# Mutating a minibinder against alkyl hydroperoxide reductase subunit C

The surface this binder covered on alkyl hydroperoxide reductase subunit C comprised a helix rich in charged residues, a hydrophobic patch beside it, and a β-strand available for backbone pairing. Nothing here was measured in a lab: structures and binding effects alike were computed.

Target sequence: MTIINSTIPSFAVQAYHAGTFKTVTDRDVKGKWAVFFFYPADFTFVCPTELGDLADKYEELQKLGVEVYSVSTDTHFVHKAWHDASPTIKKIKYPMLADPTGALSRFFGVYIEEAGLAYRGTFVVDGRRLDRKKMMRSKLPAGV

Starting binder: SKELKKIARIILEQFLKNGYYLFKFEIDEDDDDDSSIIFLQVFSKEDLSKEEIEKYKAYSLEVLKKLDQ

This is the structural model for those sequences.
């Protein structure tokens, strides 16, 4: 099953983006290509990281019409603090989505219920055709 | 779709360049050969043994070839 079934479920999450907080919804993704990068938690001291690698390619992806988002279960306030504190994370110019309820992570099938964190993983999504597709799940353990 | 595979290829090439090797690849295609989701998971080379690096690097290169089609 896709992240969007025959009836597109709504989502609305807070995000840190470009020095401000904003709301990102399913309407921002519908009908577009999108990348969702899920990771367990802010303030992990891994540098370089997949987040930084994605940040280095963001302009190229934007030129292709691709929306790019990172997602963790931290609040958008924590995202801002991390962005301000880390030279690697400071490179991020795409919206950093906050999923403290775990709802978005559950929808993508990467939420770890016993930990309250998301698996690390990257989804590349075609929002124009997702209503017929089942959400894929990682079979690998949390923390990978 | 061809565009979805191109996007995934750009991302995977960047990961490989920086020492991240694919261990999980899933693609969801419908009956029209039109993909709507690609899922990628990588390990850092720093978390892998020498044997695991060879394994996952080879897998990453296989997936890159698949994404070029």
């Amino acid at each position: 099953m896709t992240i969007i079934n025959s009836t597109i479920p709504s989502f609305a999450v807070q995000a840190y983006h470009a020095g401000t907080f904003k709301t990102v919804t399913d309407r921002d993704v519908k009908g577009k290509w999108a990348v969702f990068f899920f990771y367990p938690a802010d303030f992990t001291f891994v540098c370089p990281t997949e987040l930084g690698d994605l940040a280095d390619k963001y302009e190229e992806l934007q030129k292709l019409g691709v929306e790019v988002y990172s997602v963790s279960t931290d609040t958008h306030f924590v995202h801002k603090a991390w962005h301000d504190a880390s030279p690697t994370i400071k490179k991020i110019k795409y919206p950093m989505l906050a999923d403290p309820t775990g709802a978005l992570s559950r929808f993508f099938g990467v939420y770890i219920e016993e930990a309250g964190l998301a698996y690390r993983g990257t989804f590349v999504v075609d929002g124009r055709r997702l209503d017929r597709k089942k959400m894929m799940r990682s079979k690998l353990p949390a923390g990978v | 779709s061809k565009e979805l595979k191109k996007i995934a290829r750009i991302i995977l090439e960047q990961f490989l360049k920086n020492g991240y090797y694919l261990f999980k690849f899933e693609i969801d295609e419908d009956d029209d050969d039109d993909s709507s989701i690609i899922f990628l998971q990588v390990f850092s080379k720093e978390d892998l043994s020498k044997e695991e690096i060879e394994k996952y690097k080879a897998y990453s290169l296989e997936v890159l070839k698949k994404l070029d089609q």

The 69-residue binder laid its first helix across target Trp33, Val124 and the helical stretch from Glu50 to Leu64. Its second strand paired with target Thr122 and Val124. Each step mutated the incumbent, the best design so far, and was compared with it. Mutations and residues belong to the binder unless marked as the target's.

## Step 1: Y20K/I27M

Y20K/I27M was far less likely to bind, by the model. Tyr20, in the first strand, had rested against target Thr49 and Glu50, whereas lysine found no lasting partner. Position 27 stayed off the interface. The binder shifted, and Ile11 lost target Leu54 and Thr122.

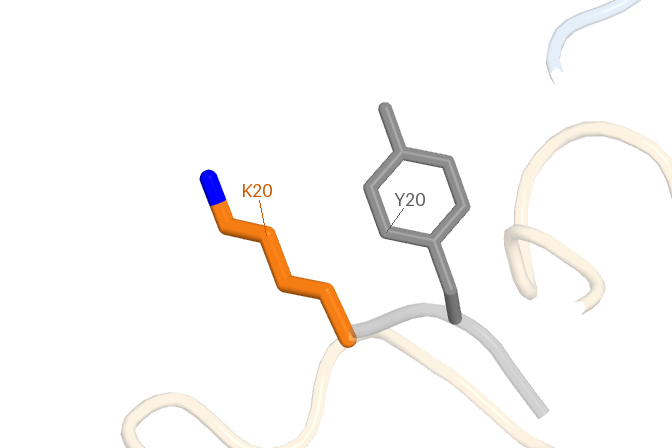
Y20K with the old binder laid onto the new pose, old side chain gray and new orange; target residues, blue in these close-ups, are too distant to be drawn here. In every panel, a dashed line is a polar contact in that particular model; a bond that most other predictions lack is treated as absent in the text.

## Step 2: Q14E/Y20K

With Q14E/Y20K, the modelled chance of binding fell steeply. Gln14, in the first helix, had touched target Asp53 and Lys57. Glutamate kept those neighbours but put negative charge near target Asp53 and Asp56, a possible repulsion. Lys20 only grazed the surface, and the binder moved.

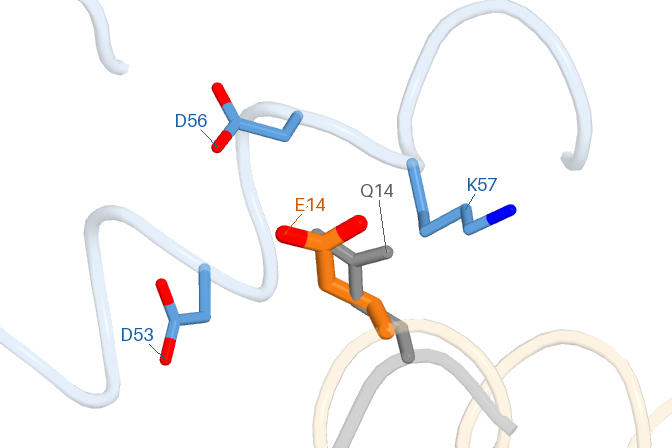
Q14E beside target Asp53, Asp56 and Lys57.

## Step 3: F15S/D30P

The model rated F15S/D30P much less likely to bind. Phe15 had covered target Glu50 and Asp53, which a small serine could hardly do, while loop residue Asp30 had lacked a steady partner. No reliable placement emerged, so the cause remained uncertain.

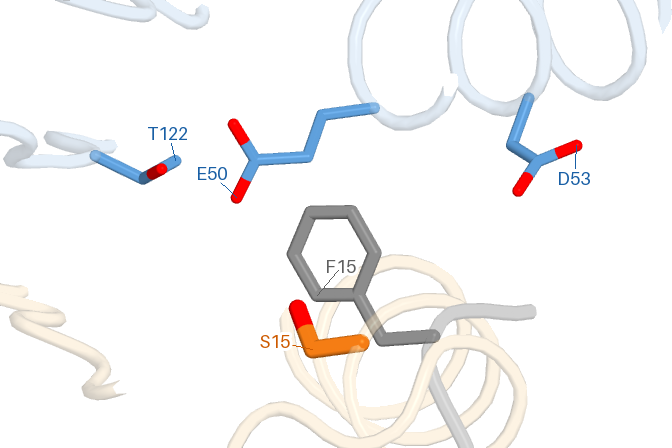
F15S with target Glu50, Asp53 and Thr122.

## Step 4: I7W/E26V

I7W/E26V also made binding far less likely in the model. Ile7 had nestled among target Trp33, Val66 and Val124, while Glu26 only brushed target Met136. Tryptophan may have been too bulky for that hydrophobic site, but the predicted complex was too uncertain to tell.

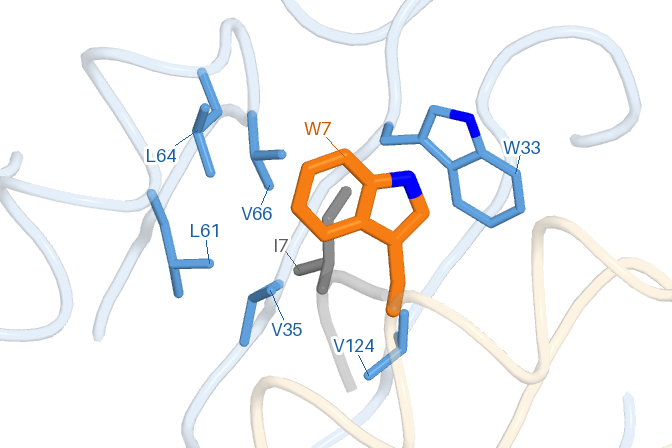
I7W among target Trp33, Val35, Leu61, Leu64, Val66 and Val124.

## Step 5: Y20K/F43Y/K66F

Y20K/F43Y/K66F was more likely to bind, by the model, and became the incumbent. This time Lys20 kept tyrosine's contacts with target Thr49 and Glu50, hydrogen-bonded to the former, and formed a salt bridge with target Asp53. Tyr43 just reached target Arg120, Phe66 in the second helix stayed clear, and Ile11 lost target Leu54.

A positive charge plausibly suited this acidic patch. However, Y20K had appeared in two losing variants, so any benefit seemed to depend on the accompanying mutations.

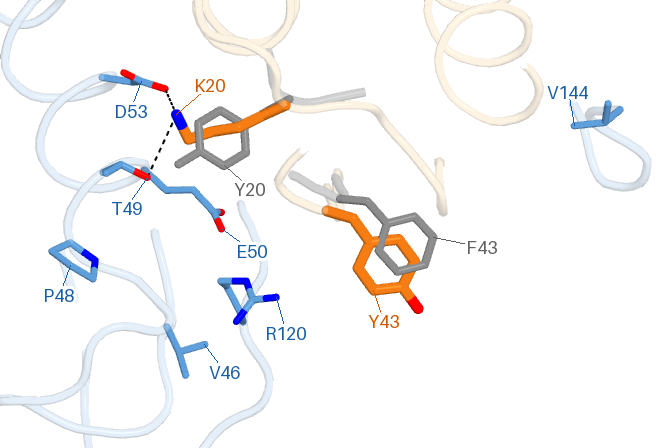
Y20K and F43Y near target Thr49, Glu50, Asp53 and Arg120.

## Step 6: E3L/I7N/Q14G

Predicted odds of binding dropped sharply with E3L/I7N/Q14G, and no dependable pose was found. Glu3 had leaned on target Trp33, and Gln14 had hydrogen-bonded to the backbone of target Asp53. Polar asparagine in Ile7's hydrophobic site and helix-weakening glycine at 14 were both plausible liabilities.

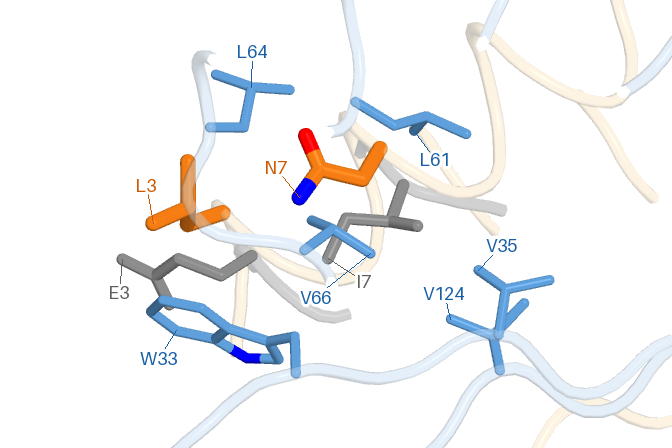
I7N and E3L laid onto the earlier pose, near target Trp33, Leu64, Val66 and Val124.

## Step 7: E3M/D33E

The model judged E3M/D33E more likely to bind, so both mutations were carried forward. Met3 kept glutamate's contact with target Trp33 and added target Leu64, consistent with a flexible nonpolar chain suiting this patch. In the loop, Glu33 made a backbone hydrogen bond to target Arg129, where aspartate had held nothing steadily. Ile11 regained target Leu54. Neither mutation was tested alone.

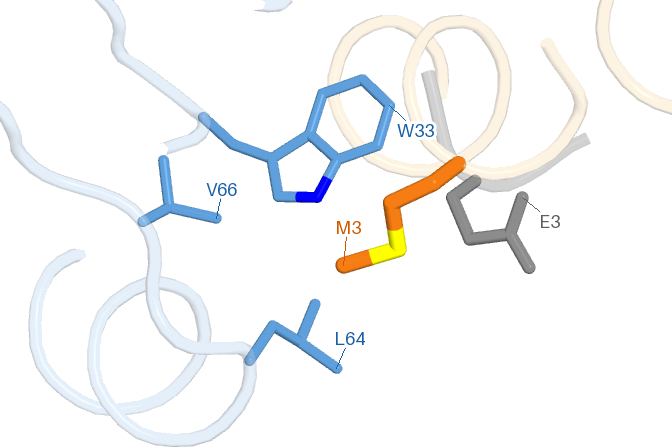
E3M beside target Trp33, Leu64 and Val66.

## Step 8: A8P/D28N/Q41M

A8P/D28N/Q41M left the design far less likely to bind, by the model. Met41 touched target Phe123 but gave up glutamine's hydrogen bond to the backbone of target Arg120. Proline lost Ala8's faint contact with target Val124 and may have distorted the first helix. Position 28 remained unengaged, and the binder slid.

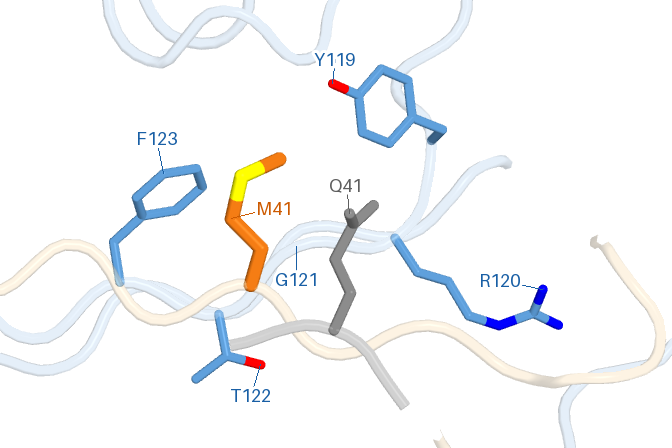
Q41M alongside target Tyr119 through Phe123.

## Step 9: L4T/F39K/D47E

Binding became much less likely in the model with L4T/F39K/D47E. The smaller Thr4 kept target Trp33 but lost Leu4's hold on target Val124 and Val125. Phe39 had spanned target Val110, Gly121, Thr122 and Phe123, and lysine retained only the last. In the altered pose, a salt bridge from Glu47 to target Arg120 apparently could not offset the lost packing.

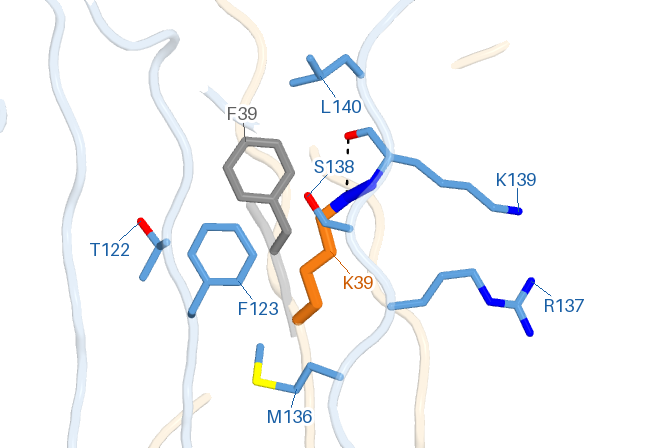
F39K near target Thr122, Phe123 and Met136 through Leu140.

## Step 10: S36V/F39K/V42T

For S36V/F39K/V42T, the computed likelihood of binding was far lower. Val36 preserved serine's backbone bond to target Asp126 and added target Ile8 and Leu130. However, Lys39 again touched only target Phe123, and Thr42 lost valine's contact with target Glu50 as the binder moved. More polar side chains seemed a poor fit for these strand positions.

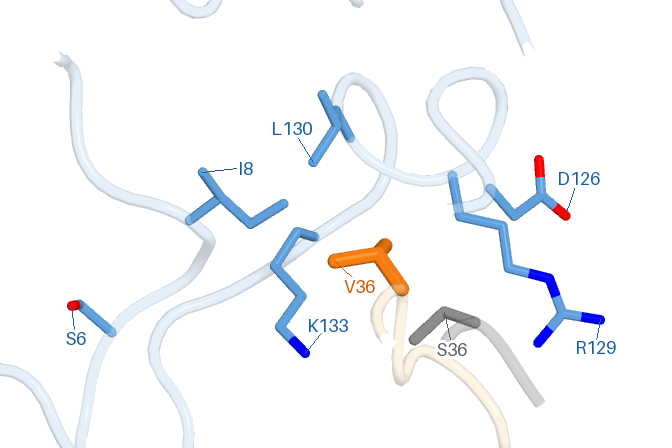
S36V with target Ile8, Asp126, Arg129 and Leu130.

## Step 11: F15Y/S36L

F15Y/S36L came out much less likely to bind, by the model. Tyr15 kept target Glu50 but lost target Asp53. Leu36 still touched target Arg129, without the backbone bond to target Asp126. The pose changed, perhaps because neither site readily took extra bulk.

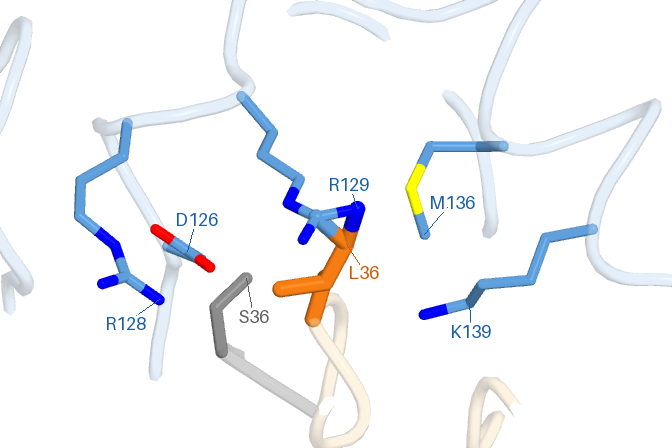
S36L with the old binder laid onto the new pose, near target Asp126, Arg128 and Arg129.

## Step 12: L4T/I37L/E62K

The model put L4T/I37L/E62K far below the incumbent in likelihood of binding. Thr4 again reached only target Trp33. Leu37 traded isoleucine's partner, target Phe123, for target Val125 as the binder shifted; the β-branched isoleucine may have supported the strand better. Position 62 stayed away from the target.

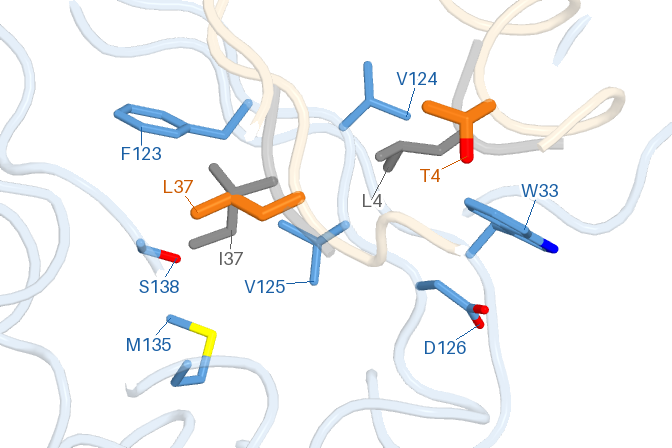
I37L and L4T near target Trp33, Phe123, Val124 and Val125.

## Step 13: E13K/Q14A/S36V

E13K/Q14A/S36V greatly reduced the modelled chance of binding. Previously unengaged position 13 now skimmed target Lys57. Ala14, lacking an amide, lost the hydrogen bond to target Asp53 and also fell short of target Lys57. In the shifted complex, Val36 lost the backbone bond to target Asp126.

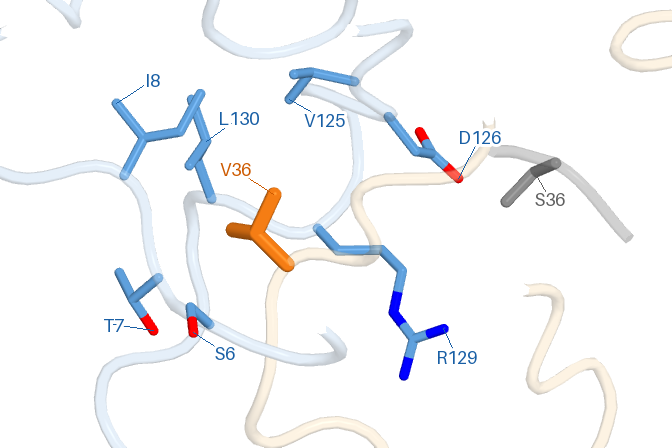
S36V with the old binder laid onto the new pose, near target Val125, Asp126 and Arg129.

## Step 14: Q14E/S35D

By the model, Q14E/S35D was far less likely to bind. Glu14 gained a salt bridge with target Lys57, but its carboxylate could not donate glutamine's hydrogen bond to the backbone of target Asp53. Asn18 lost its own bond to that residue. Loop position 35 exchanged a faint touch on target Arg129 for equally faint ones on target Trp33 and Asp126.

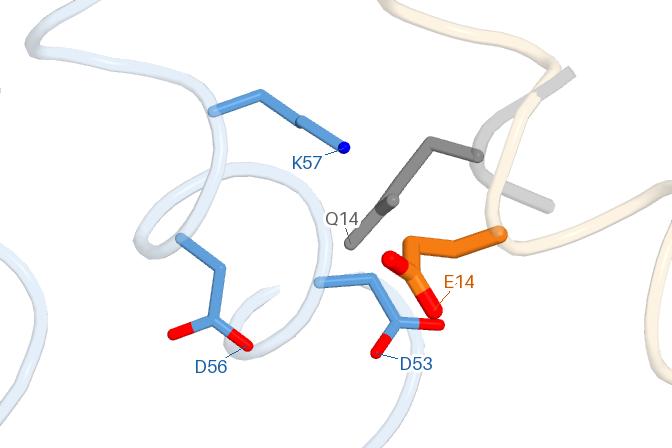
Q14E next to target Asp53, Asp56 and Lys57.

## Step 15: Q14R/L40R/Q41S

Q14R/L40R/Q41S made binding much less probable in the model. Arg14 formed salt bridges with target Asp53 and Asp56 in place of glutamine's hydrogen bond. Meanwhile, Arg40 lost leucine's backbone pairing with target Thr122, Ser41 lost the bond to target Arg120, and the binder moved. Matching charges evidently did not make up for these losses.

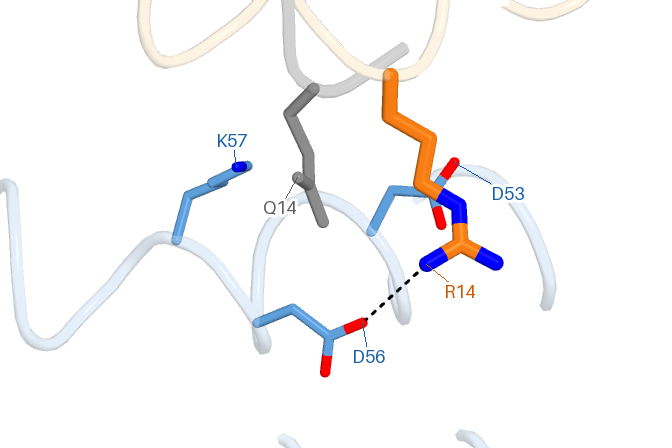
Q14R facing target Asp53, Asp56 and Lys57.

## Step 16: I7Y/D28E/D34Q

With I7Y/D28E/D34Q, the design was far less likely to bind, by the model. Tyr7 kept isoleucine's partners and added target Leu64, but Met3 lost that residue as the pose changed, suggesting crowding. Glu28 gained a salt bridge to target Arg129, while Gln34 dropped aspartate's backbone hydrogen bond to it.

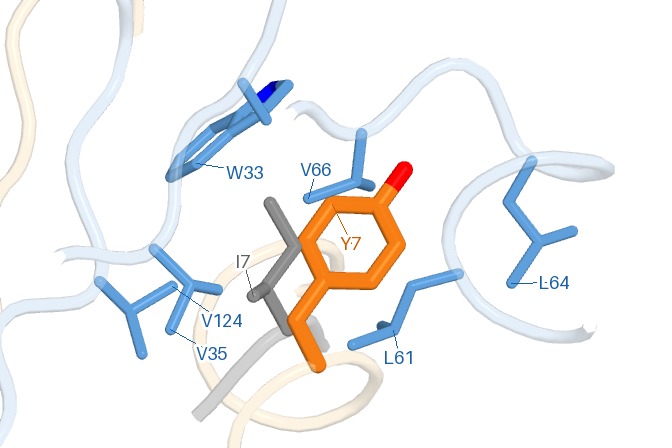
I7Y among target Trp33, Leu61, Leu64, Val66 and Val124.

## Step 17: I27M/S36V

The predicted chance of binding fell a long way with I27M/S36V. Position 27 had no steady target contact before or after. Val36 lost serine's hold on target Asp126 and Arg129, and the binder shifted. Valine had kept that hold in step 10, so these contacts alone did not explain its poor showing.

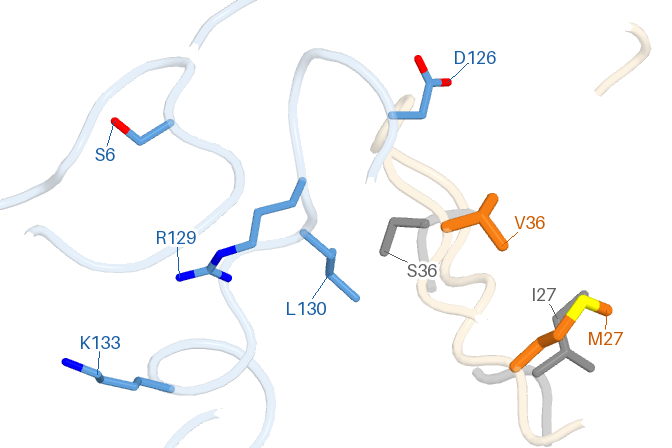
S36V and I27M with target Ser6, Asp126, Arg129, Leu130 and Lys133.

## Step 18: I37L/V42T

Conservative as it looked, I37L/V42T was much less likely to bind in the model. Leu37 again swapped target Phe123 for target Val125, and Thr42 only grazed target Glu50. The pose changed, with Leu4 losing target Val125 and Ile11 losing target Leu54, which suggested that strand shape influenced how the helix sat.

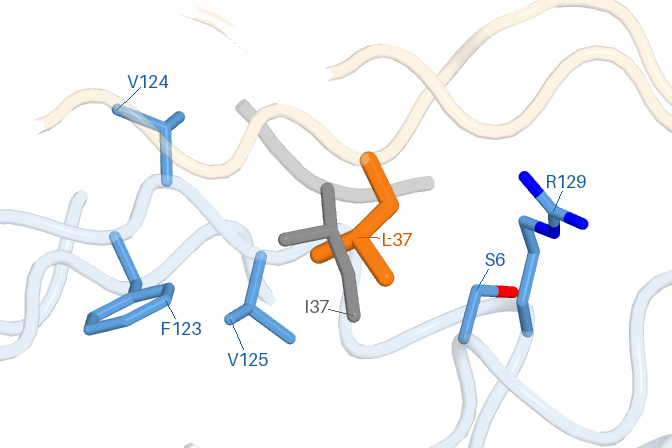
I37L beside target Phe123, Val124 and Val125.

## Step 19: L4M/Q14N

L4M/Q14N was less likely to bind, by the model, though the drop was smaller than for the other losing variants. Met4 kept target Trp33 and Val124 but missed target Val125. The shorter Asn14 preserved the hydrogen bond to the backbone of target Asp53 while losing the packing against it. Keeping similar chemistry may have limited the cost.

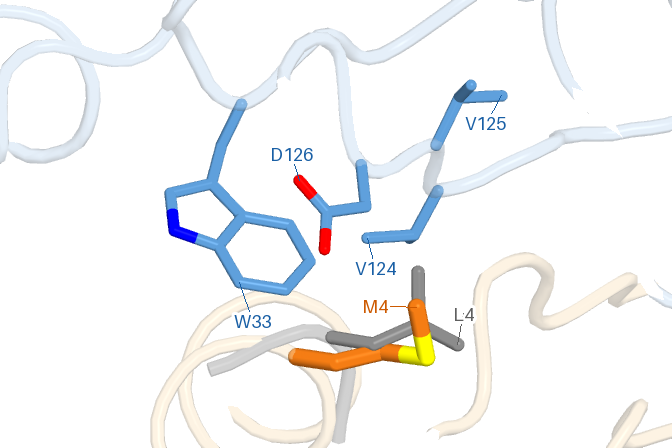
L4M with target Trp33, Val124, Val125 and Asp126.

## The final design and the target's preferences

The best design came from step 7 and carried E3M/Y20K/D33E/F43Y/K66F. By the model, it was more likely to bind than the start, and its interface was confidently predicted.

Final binder: SKMLKKIARIILEQFLKNGKYLFKFEIDEDDDEDSSIIFLQVYSKEDLSKEEIEKYKAYSLEVLKFLDQ

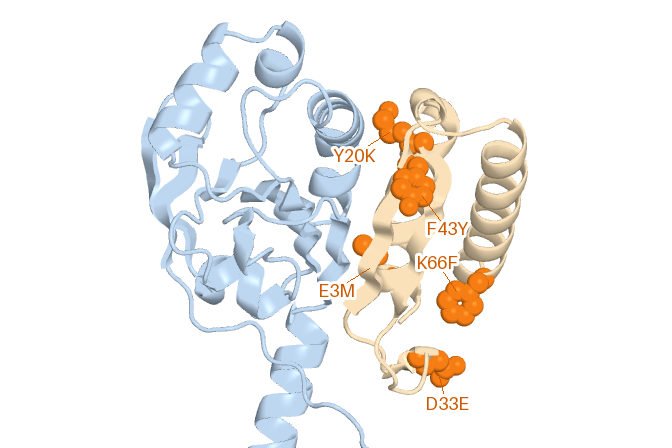
The final complex, with the target pale blue, the binder pale orange and side chains differing from the start as orange spheres.

Because mutations always came in groups, preferences at single positions were inferences. The predictions favored aliphatic side chains at Met3, Leu4, Ile7 and Ile11, covering target Trp33, Leu54, Leu64 and Val124. Along the target's charged helix, they favored Phe15, neutral hydrogen-bond donors at Gln14 and Asn18, and Lys20 when it could reach target Asp53.

They also favored backbone pairing from Ser36, Ile38 and Leu40 to target Asp126, Val124 and Thr122, supported by hydrophobic Ile37, Phe39 and Val42 and the amide of Gln41. Changes to avoid, on these predictions, were aromatic bulk at 7, charge at 14, 39 or 40, larger hydrophobic residues at 36, and new salt bridges gained at the expense of packing or strand pairing.